Biochemist: The target is mannosyl-glycoprotein endo-beta-N-acetylglucosaminidase from Dielma fastidiosa: MSSAETRIDENHTPLDAISSRLTPLSGLEFYEMATDYGIDASFALATWAWETGWGTSELWLNSNNPAGITCGDVYCSYDSQKQGLQAMFNLMRYYVNELGRNTVASVREKWSESEDAEMIVQIMEEIHGPNKSS

The starting nanobody, numbered sequentially, is: QVQLQESGGGLVQAGGSLRLSCAASGNISRSSIMGWYRQAPGKERELVAGIAYDGFTLYADSVKGRFTISRDNAKNTVYLQMNSLKPEDTAVYYCAVIYRDVDGGRKTYYYWGQGTQVTVSS

Computed backbone of the complex, before any changes:
């Protein structure tokens, strides 16, 4: 399904698909945050993975910032990874509820300086697929 | 600056196999995906397979079950094992490094090899 057709404004991803993957926090905590904020968990996980290089970026490791979120002219720094993720989900919810951006394409158009919505969809599709152990 | 050198392309009969390799020189961020795109004449370049530093893999639907990507992080080298090749796999295959740079204005940078021809005859 294309990024213009892939909806992200409610969670359609089962817990198993999330908990079998490398996730920030536990898979259960991440899944529950997505559900609580009304955001598709696979979209949120794909965004974190893409924006942090699967948890290896310095911005994530040193500043708890999961998605390059800016505070004025600088990147935000958060007191914990959980707080950074809450900020990410809150921003996604703002895009959906206040800006009417409810597809992968429409969110990424504003979120990214580069056209990368189809990469996000491909990562989401792999999250739903069989997980490779080890 | 990243430089990419592909090898392993060529001519093969349908049903055959090829193994592509791509060695990267220069500094490769652990945040990068390494992978393969392909472009057939008159078509847009498309992702074939990608692999993150931690081993997370991506595949185009058209190659799932036939192609396997792997990565040797110590050598900055990515491999594509292509089995059960079909004439529609005929294309120039490009090694790619894809880097998402949140510090540099949230831009995505693509670094490309020169390409290697894969031709699958029927």
């Amino acid at each position: 399904m294309s990024s213009a057709e892939t909806r992200i404004d409610e969670n359609h991803t089962p817990l198993d698909a999330i908990s079998s993957r490398l996730t920030p926090l536990s898979g259960l905590e991440f899944y529950e945050m997505a559900t609580d904020y009304g955001i598709d968990a696979s979209f949120a996980l794909a965004t974190w993975a893409w924006e942090t290089g699967w948890g290896t970026s310095e911005l994530w490791l040193n500043s708890n910032n999961p998605a390059g979120i800016t505070c004025g002219d600088v990147y935000c720094s958060y007191d914990s990874q959980k707080q950074g993720l809450q900020a990410m989900f809150n921003l996604m919810r703002y895009y959906v509820n206040e800006l009417g951006r409810n597809t992968v394409a429409s969110v990424r158009e504003k979120w990214s300086e580069s056209e990368d919505a189809e990469m996000i969809v491909q990562i989401m599709e792999e999250i739903h697929g069989p997980n490779k152990s080890s | 600056q990243v430089q990419l050198q592909e090898s392993g392309g060529g001519l093969v009969q349908a049903g055959g196999s090829l193994r592509l390799s791509c060695a990267a020189s220069g500094n490769i961020s652990r945040s990068s995906i390494m992978g393969w795109y392909r472009q057939a004449p008159g078509k847009e370049r498309e992702l074939v397979a990608g692999i993150a530093y931690d081993g997370f893999t991506l595949y185009a639907d058209s190659v799932k079950g036939r192609f396997t990507i792997s990565r040797d992080n110590a050598k900055n080298t990515v491999y594509l094992q292509m089995n059960s090749l079909k004439p529609e796999d005929t294309a120039v295959y490009y090694c790619a490094v894809i880097y998402r740079d949140v510090d540099g204005g949230r831009k995505t940078y693509y670094y490309w090899g020169q390409g290697t021809q894969v031709t699958v005859s029927s």

Structural biologist: All structures and effects on binding here are computed predictions, not measurements.

Biochemist: Does A52K+I98F+R106Y favour or disfavour binding?

Structural biologist: It strongly disfavours predicted binding. Originally, the nanobody's Ala52 and Ile98 rest on target Trp54 and Trp50, while its Arg106 hydrogen-bonds to the backbones of target Gly68 and Glu113. Larger residues may crowd the tryptophans, but the variant has no reliable pose, and no single mutation can be blamed.

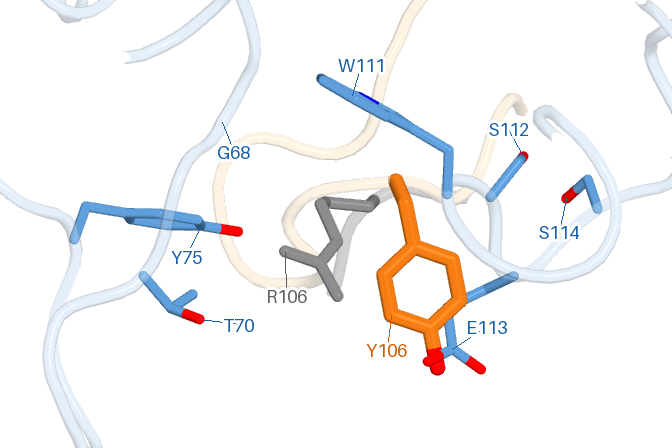
R106Y overlaid on the earlier pose near target Gly68 and Glu113, with the old side chain gray, the new orange and target residues blue. The close-ups each come from a single predicted structure, whose polar contacts are dashed; the text goes by what most predictions agree on, which may be fewer bonds.

Biochemist: Does A52P alone disrupt association?

Structural biologist: Yes, predicted association suffers, and the pose becomes uncertain. Alanine fits against target Trp54 from CDR2; proline may distort that backbone or need more room.

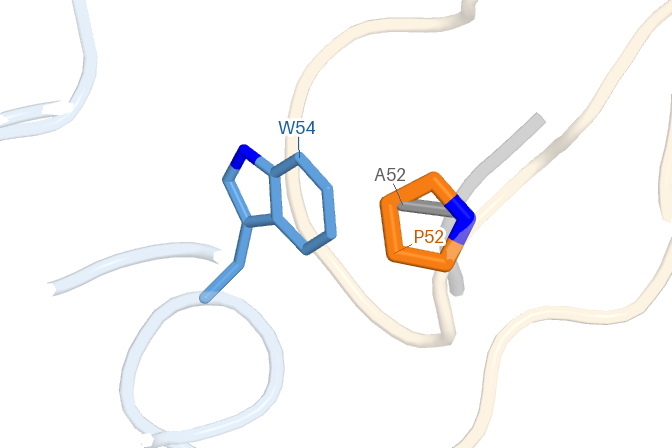
A52P beside target Trp54.

Biochemist: Does binding rise after S31I+D103A+T108L?

Structural biologist: No, it is predicted to fall. Ser31 in CDR1 hydrogen-bonds to target Thr56. In CDR3, Asp103 only grazes the target, while Thr108 lies on target Trp50 and makes a backbone hydrogen bond to Ser114. All three become nonpolar, but without a dependable pose the cause is unclear.

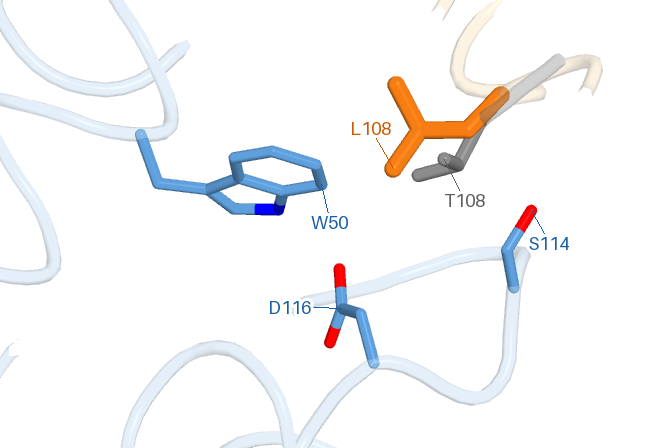
T108L overlaid on the earlier pose near target Trp50, Ser114 and Asp116.

Biochemist: True or false: L58N strengthens binding.

Structural biologist: False; modelled binding weakens. Leu58 in CDR2 lies against Gln122, Ile123 and Glu126 on a target helix. Asparagine yields no settled pose, probably because a polar amide covers Ile123 poorly.

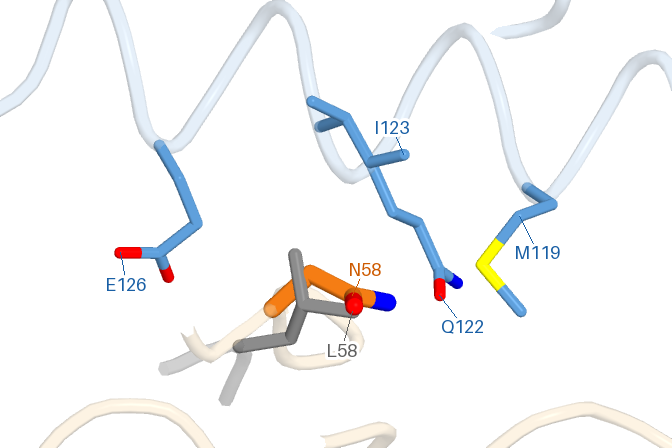
L58N near target Gln122, Ile123 and Glu126.

Biochemist: How does A52V+F56W+V102F affect binding?

Structural biologist: The prediction disfavours it. Phe56 in CDR2 nestles among target Arg21, Trp54, Ile123, Glu126 and Ile127, and Val102 in CDR3 touches target Glu51. All three mutations add bulk, so crowding is plausible, though the new placement is unresolved.

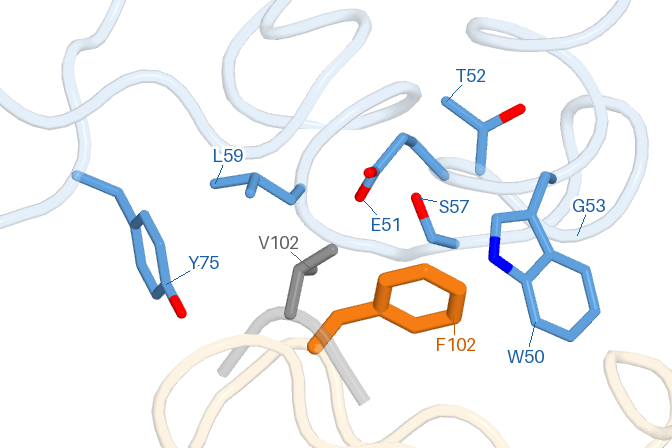
V102F near target Glu51, Leu59 and Tyr75.

Biochemist: Is association disrupted by F56W+Y110K?

Structural biologist: Yes, in the model, which finds no convincing pose. The nanobody's Tyr110 only brushes target Glu115, so the tightly surrounded position 56 is my suspect, but this step doesn't separate them.

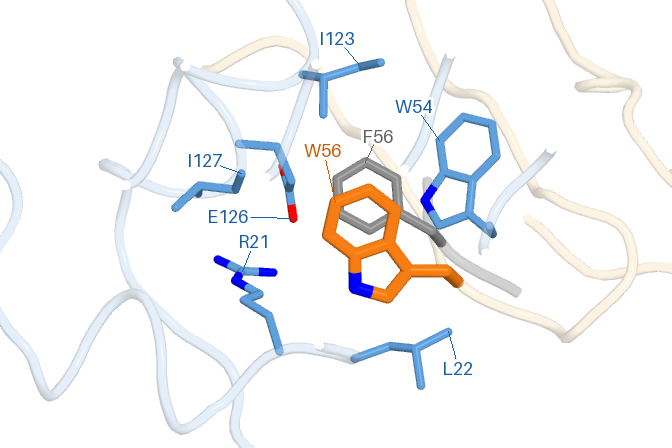
F56W among target Arg21, Trp54, Ile123 and Glu126.

Biochemist: Determine whether binding rises after F56Y.

Structural biologist: No, computed binding falls, and the pose is again unreliable. Tyrosine adds only a hydroxyl, suggesting that the site around target Trp54 and Ile123 has little tolerance for extra size or polarity.

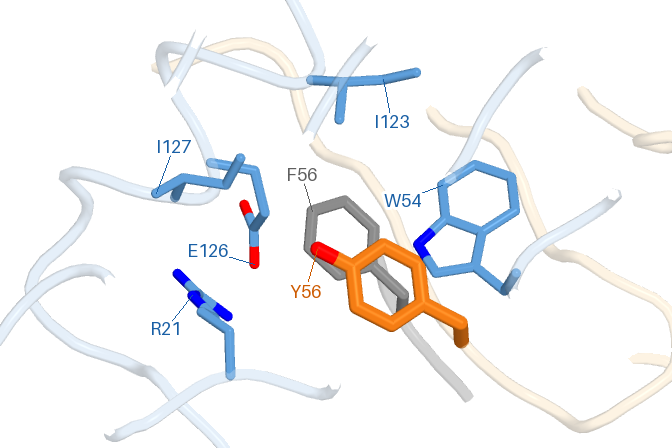
F56Y among target Trp54, Ile123, Glu126 and Ile127.

Biochemist: True or false: L58Y+G105H improves binding.

Structural biologist: False; binding is expected to weaken. Tyrosine may fit the target helix less well than leucine, or histidine may constrain CDR3 where Gly105 skims target Tyr75 and Glu113. No trustworthy pose emerges to tell us which.

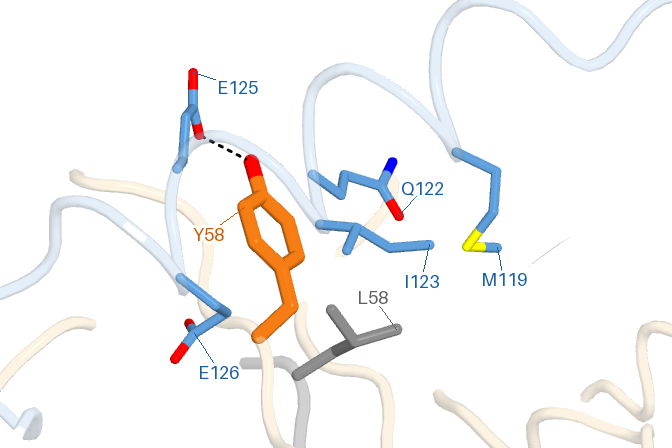
L58Y near target Gln122, Ile123 and Glu126.

Biochemist: Does R100P favour or disfavour binding?

Structural biologist: It disfavours predicted binding. Arg100 in CDR3 lies on target Trp50, forms salt bridges with Glu51 and Asp116, and hydrogen-bonds to Ser112. Proline cannot make those polar contacts and restricts the backbone; either might explain the uncertain pose.

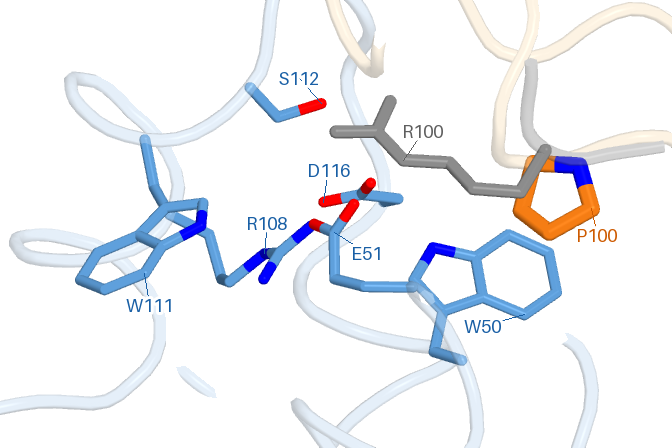
R100P overlaid on the earlier pose near target Trp50, Glu51 and Asp116.

Biochemist: Does S31G+D54I+R100A disrupt association?

Structural biologist: No, predicted association improves, and this replaces the starting design as the running best. Gly31 gives up the hydrogen bond to target Thr56, and Ala100 keeps the Trp50 contact but loses the salt bridges. Ile54 sits on target Trp54 as aspartate did, and a hydrophobic side chain probably suits that ring better. The backbones of nanobody residues 103 and 104 also gain hydrogen bonds to target Tyr75. No mutation can be credited individually.

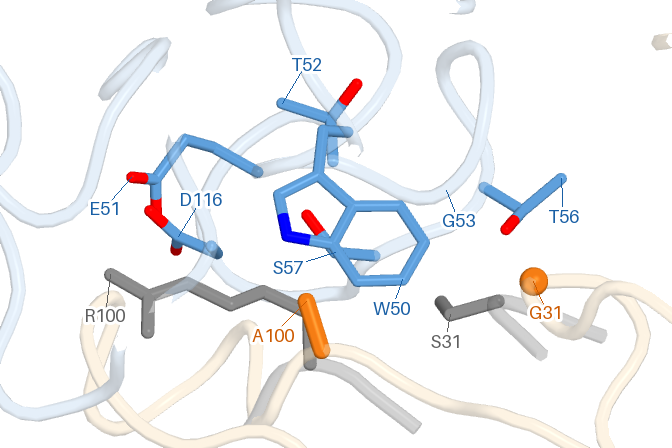
R100A and S31G near target Trp50, Glu51 and Thr56.

Biochemist: From there, does binding rise after R30Q+F56W+G104W?

Structural biologist: No, it drops sharply in the prediction, leaving no credible pose. Arg30 in CDR1 is peripheral, but Phe56 covers target Trp54 and Ile123, and Gly104 bonds through its backbone to target Tyr75. Either new tryptophan could be too bulky.

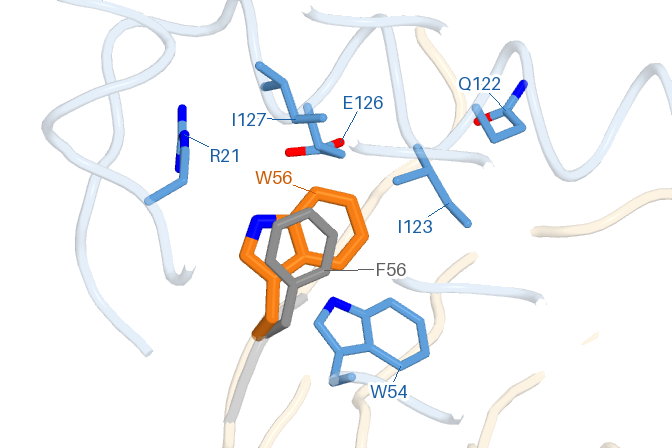
F56W overlaid on the earlier pose near target Trp54, Ile123 and Glu126.

Biochemist: True or false: A100R+V102P strengthens binding.

Structural biologist: True, predicted binding improves greatly, making this the running best. Arg100 regains its salt bridges to target Glu51 and Asp116 and its bond to Ser112, despite the like-charged target Arg108 nearby. Pro102 loses valine's Glu51 contact and makes no steady one, but may stiffen CDR3. The nanobody's Thr108 and Tyr110 gain hydrogen bonds to target Asp116 and the Glu115 backbone, respectively. The two mutations share the credit, though the result suggests that removing arginine was not what helped earlier.

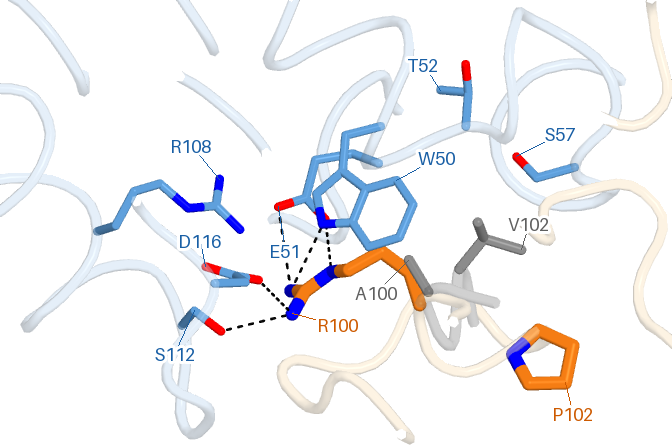
A100R and V102P near target Trp50, Glu51, Ser112 and Asp116.

Biochemist: Comment on how I33T+I54R+Y99F affects binding.

Structural biologist: It heavily disfavours modelled binding. Ile33 in CDR1 contacts target Trp50, Trp54 and Met119, whereas threonine hardly reaches the tryptophans. Arg54 trades packing on target Trp54 for a hydrogen bond to its backbone and contact with Thr56. Position 99 contributes little either way. I infer that uncovering the tryptophans costs more than the new bonding returns.

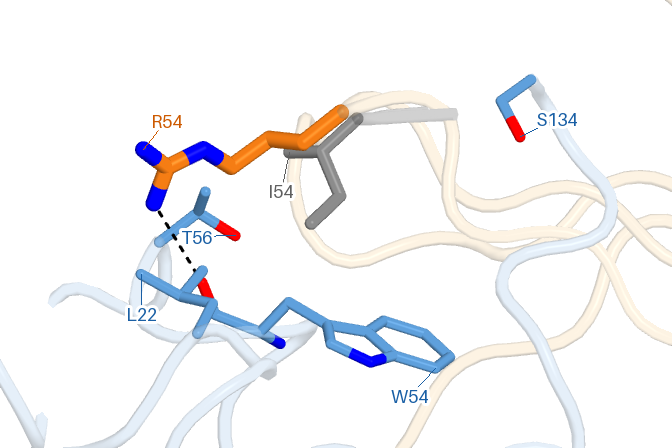
I54R near target Trp54 and Thr56.

Biochemist: Does T57R+Y99R+G104N disrupt association?

Structural biologist: Yes, according to the prediction. Arg57 only skirts target Glu126, as threonine did, and Arg99 finds no steady partner. Asn104 loses glycine's backbone bond to target Tyr75, and the bonds to target Asp116 and Glu115 from nanobody Thr108 and Tyr110 disappear too. CDR3 may have shifted.

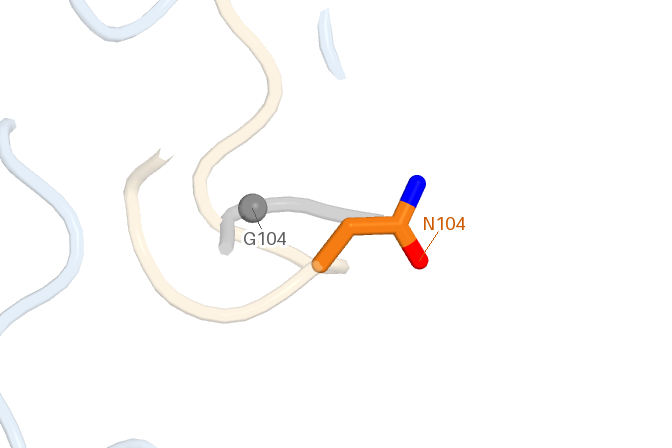
G104N with the old binder overlaid on the new pose, and no target residue near enough to draw.

Biochemist: Does binding rise after R106K?

Structural biologist: Yes, predicted binding rises, and the mutation is kept. Lysine preserves the backbone hydrogen bonds to target Ser112 and Glu113 and the packing on Glu113. It loses arginine's salt bridge to Glu113 and its bond to the target's Lys110 backbone, so the contacts don't explain the gain.

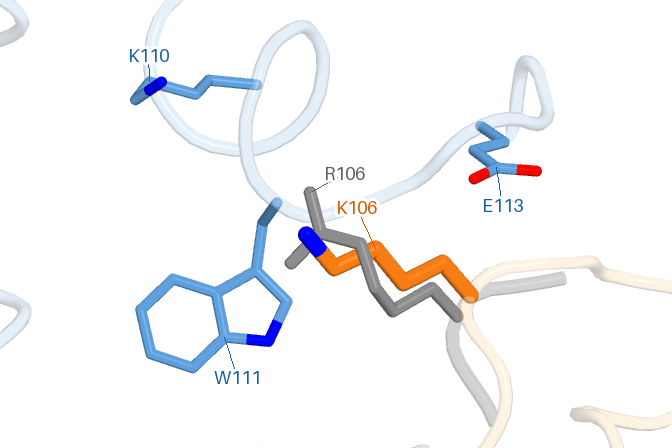
R106K near target Lys110, Trp111 and Glu113.

Biochemist: Which design is best overall?

Structural biologist: That one, carrying S31G+D54I+V102P+R106K. It has a confidently modelled interface and far better predicted binding than the start: QVQLQESGGGLVQAGGSLRLSCAASGNISRGSIMGWYRQAPGKERELVAGIAYIGFTLYADSVKGRFTISRDNAKNTVYLQMNSLKPEDTAVYYCAVIYRDPDGGKKTYYYWGQGTQVTVSS

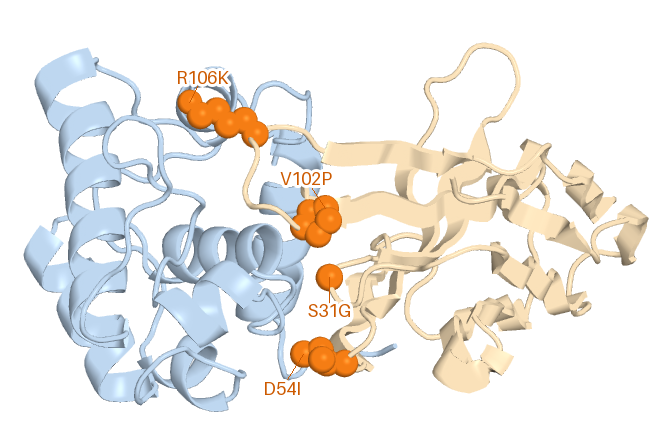
The final complex, target pale blue and nanobody pale orange, with side chains that differ from the start as orange spheres.

Biochemist: What does this target want from a binder?

Structural biologist: The predictions favour snug hydrophobic cover for its Trp50 and Trp54, supplied by the nanobody's Ile33, Ile54, Ile98 and small Ala52. Nanobody Phe56 and Leu58 extend that cover onto target Ile123 and Glu126.

In CDR3, they favour Arg100, together with Pro102, for pairing with target Glu51 and Asp116. Glycines 104 and 105 offer backbone bonds to target Tyr75, while Lys106, Thr108 and Tyr110 hydrogen-bond along the target loop from Ser112 to Asp116. Lysine is preferred to arginine at 106.

The clearest things to avoid are proline at 52 or 100, tyrosine at 56 and asparagine at 58, each unfavourable alone. Extra bulk at 52, 56 or 104 and polar residues at 33 or 54 also look risky, though that rests largely on combined mutations.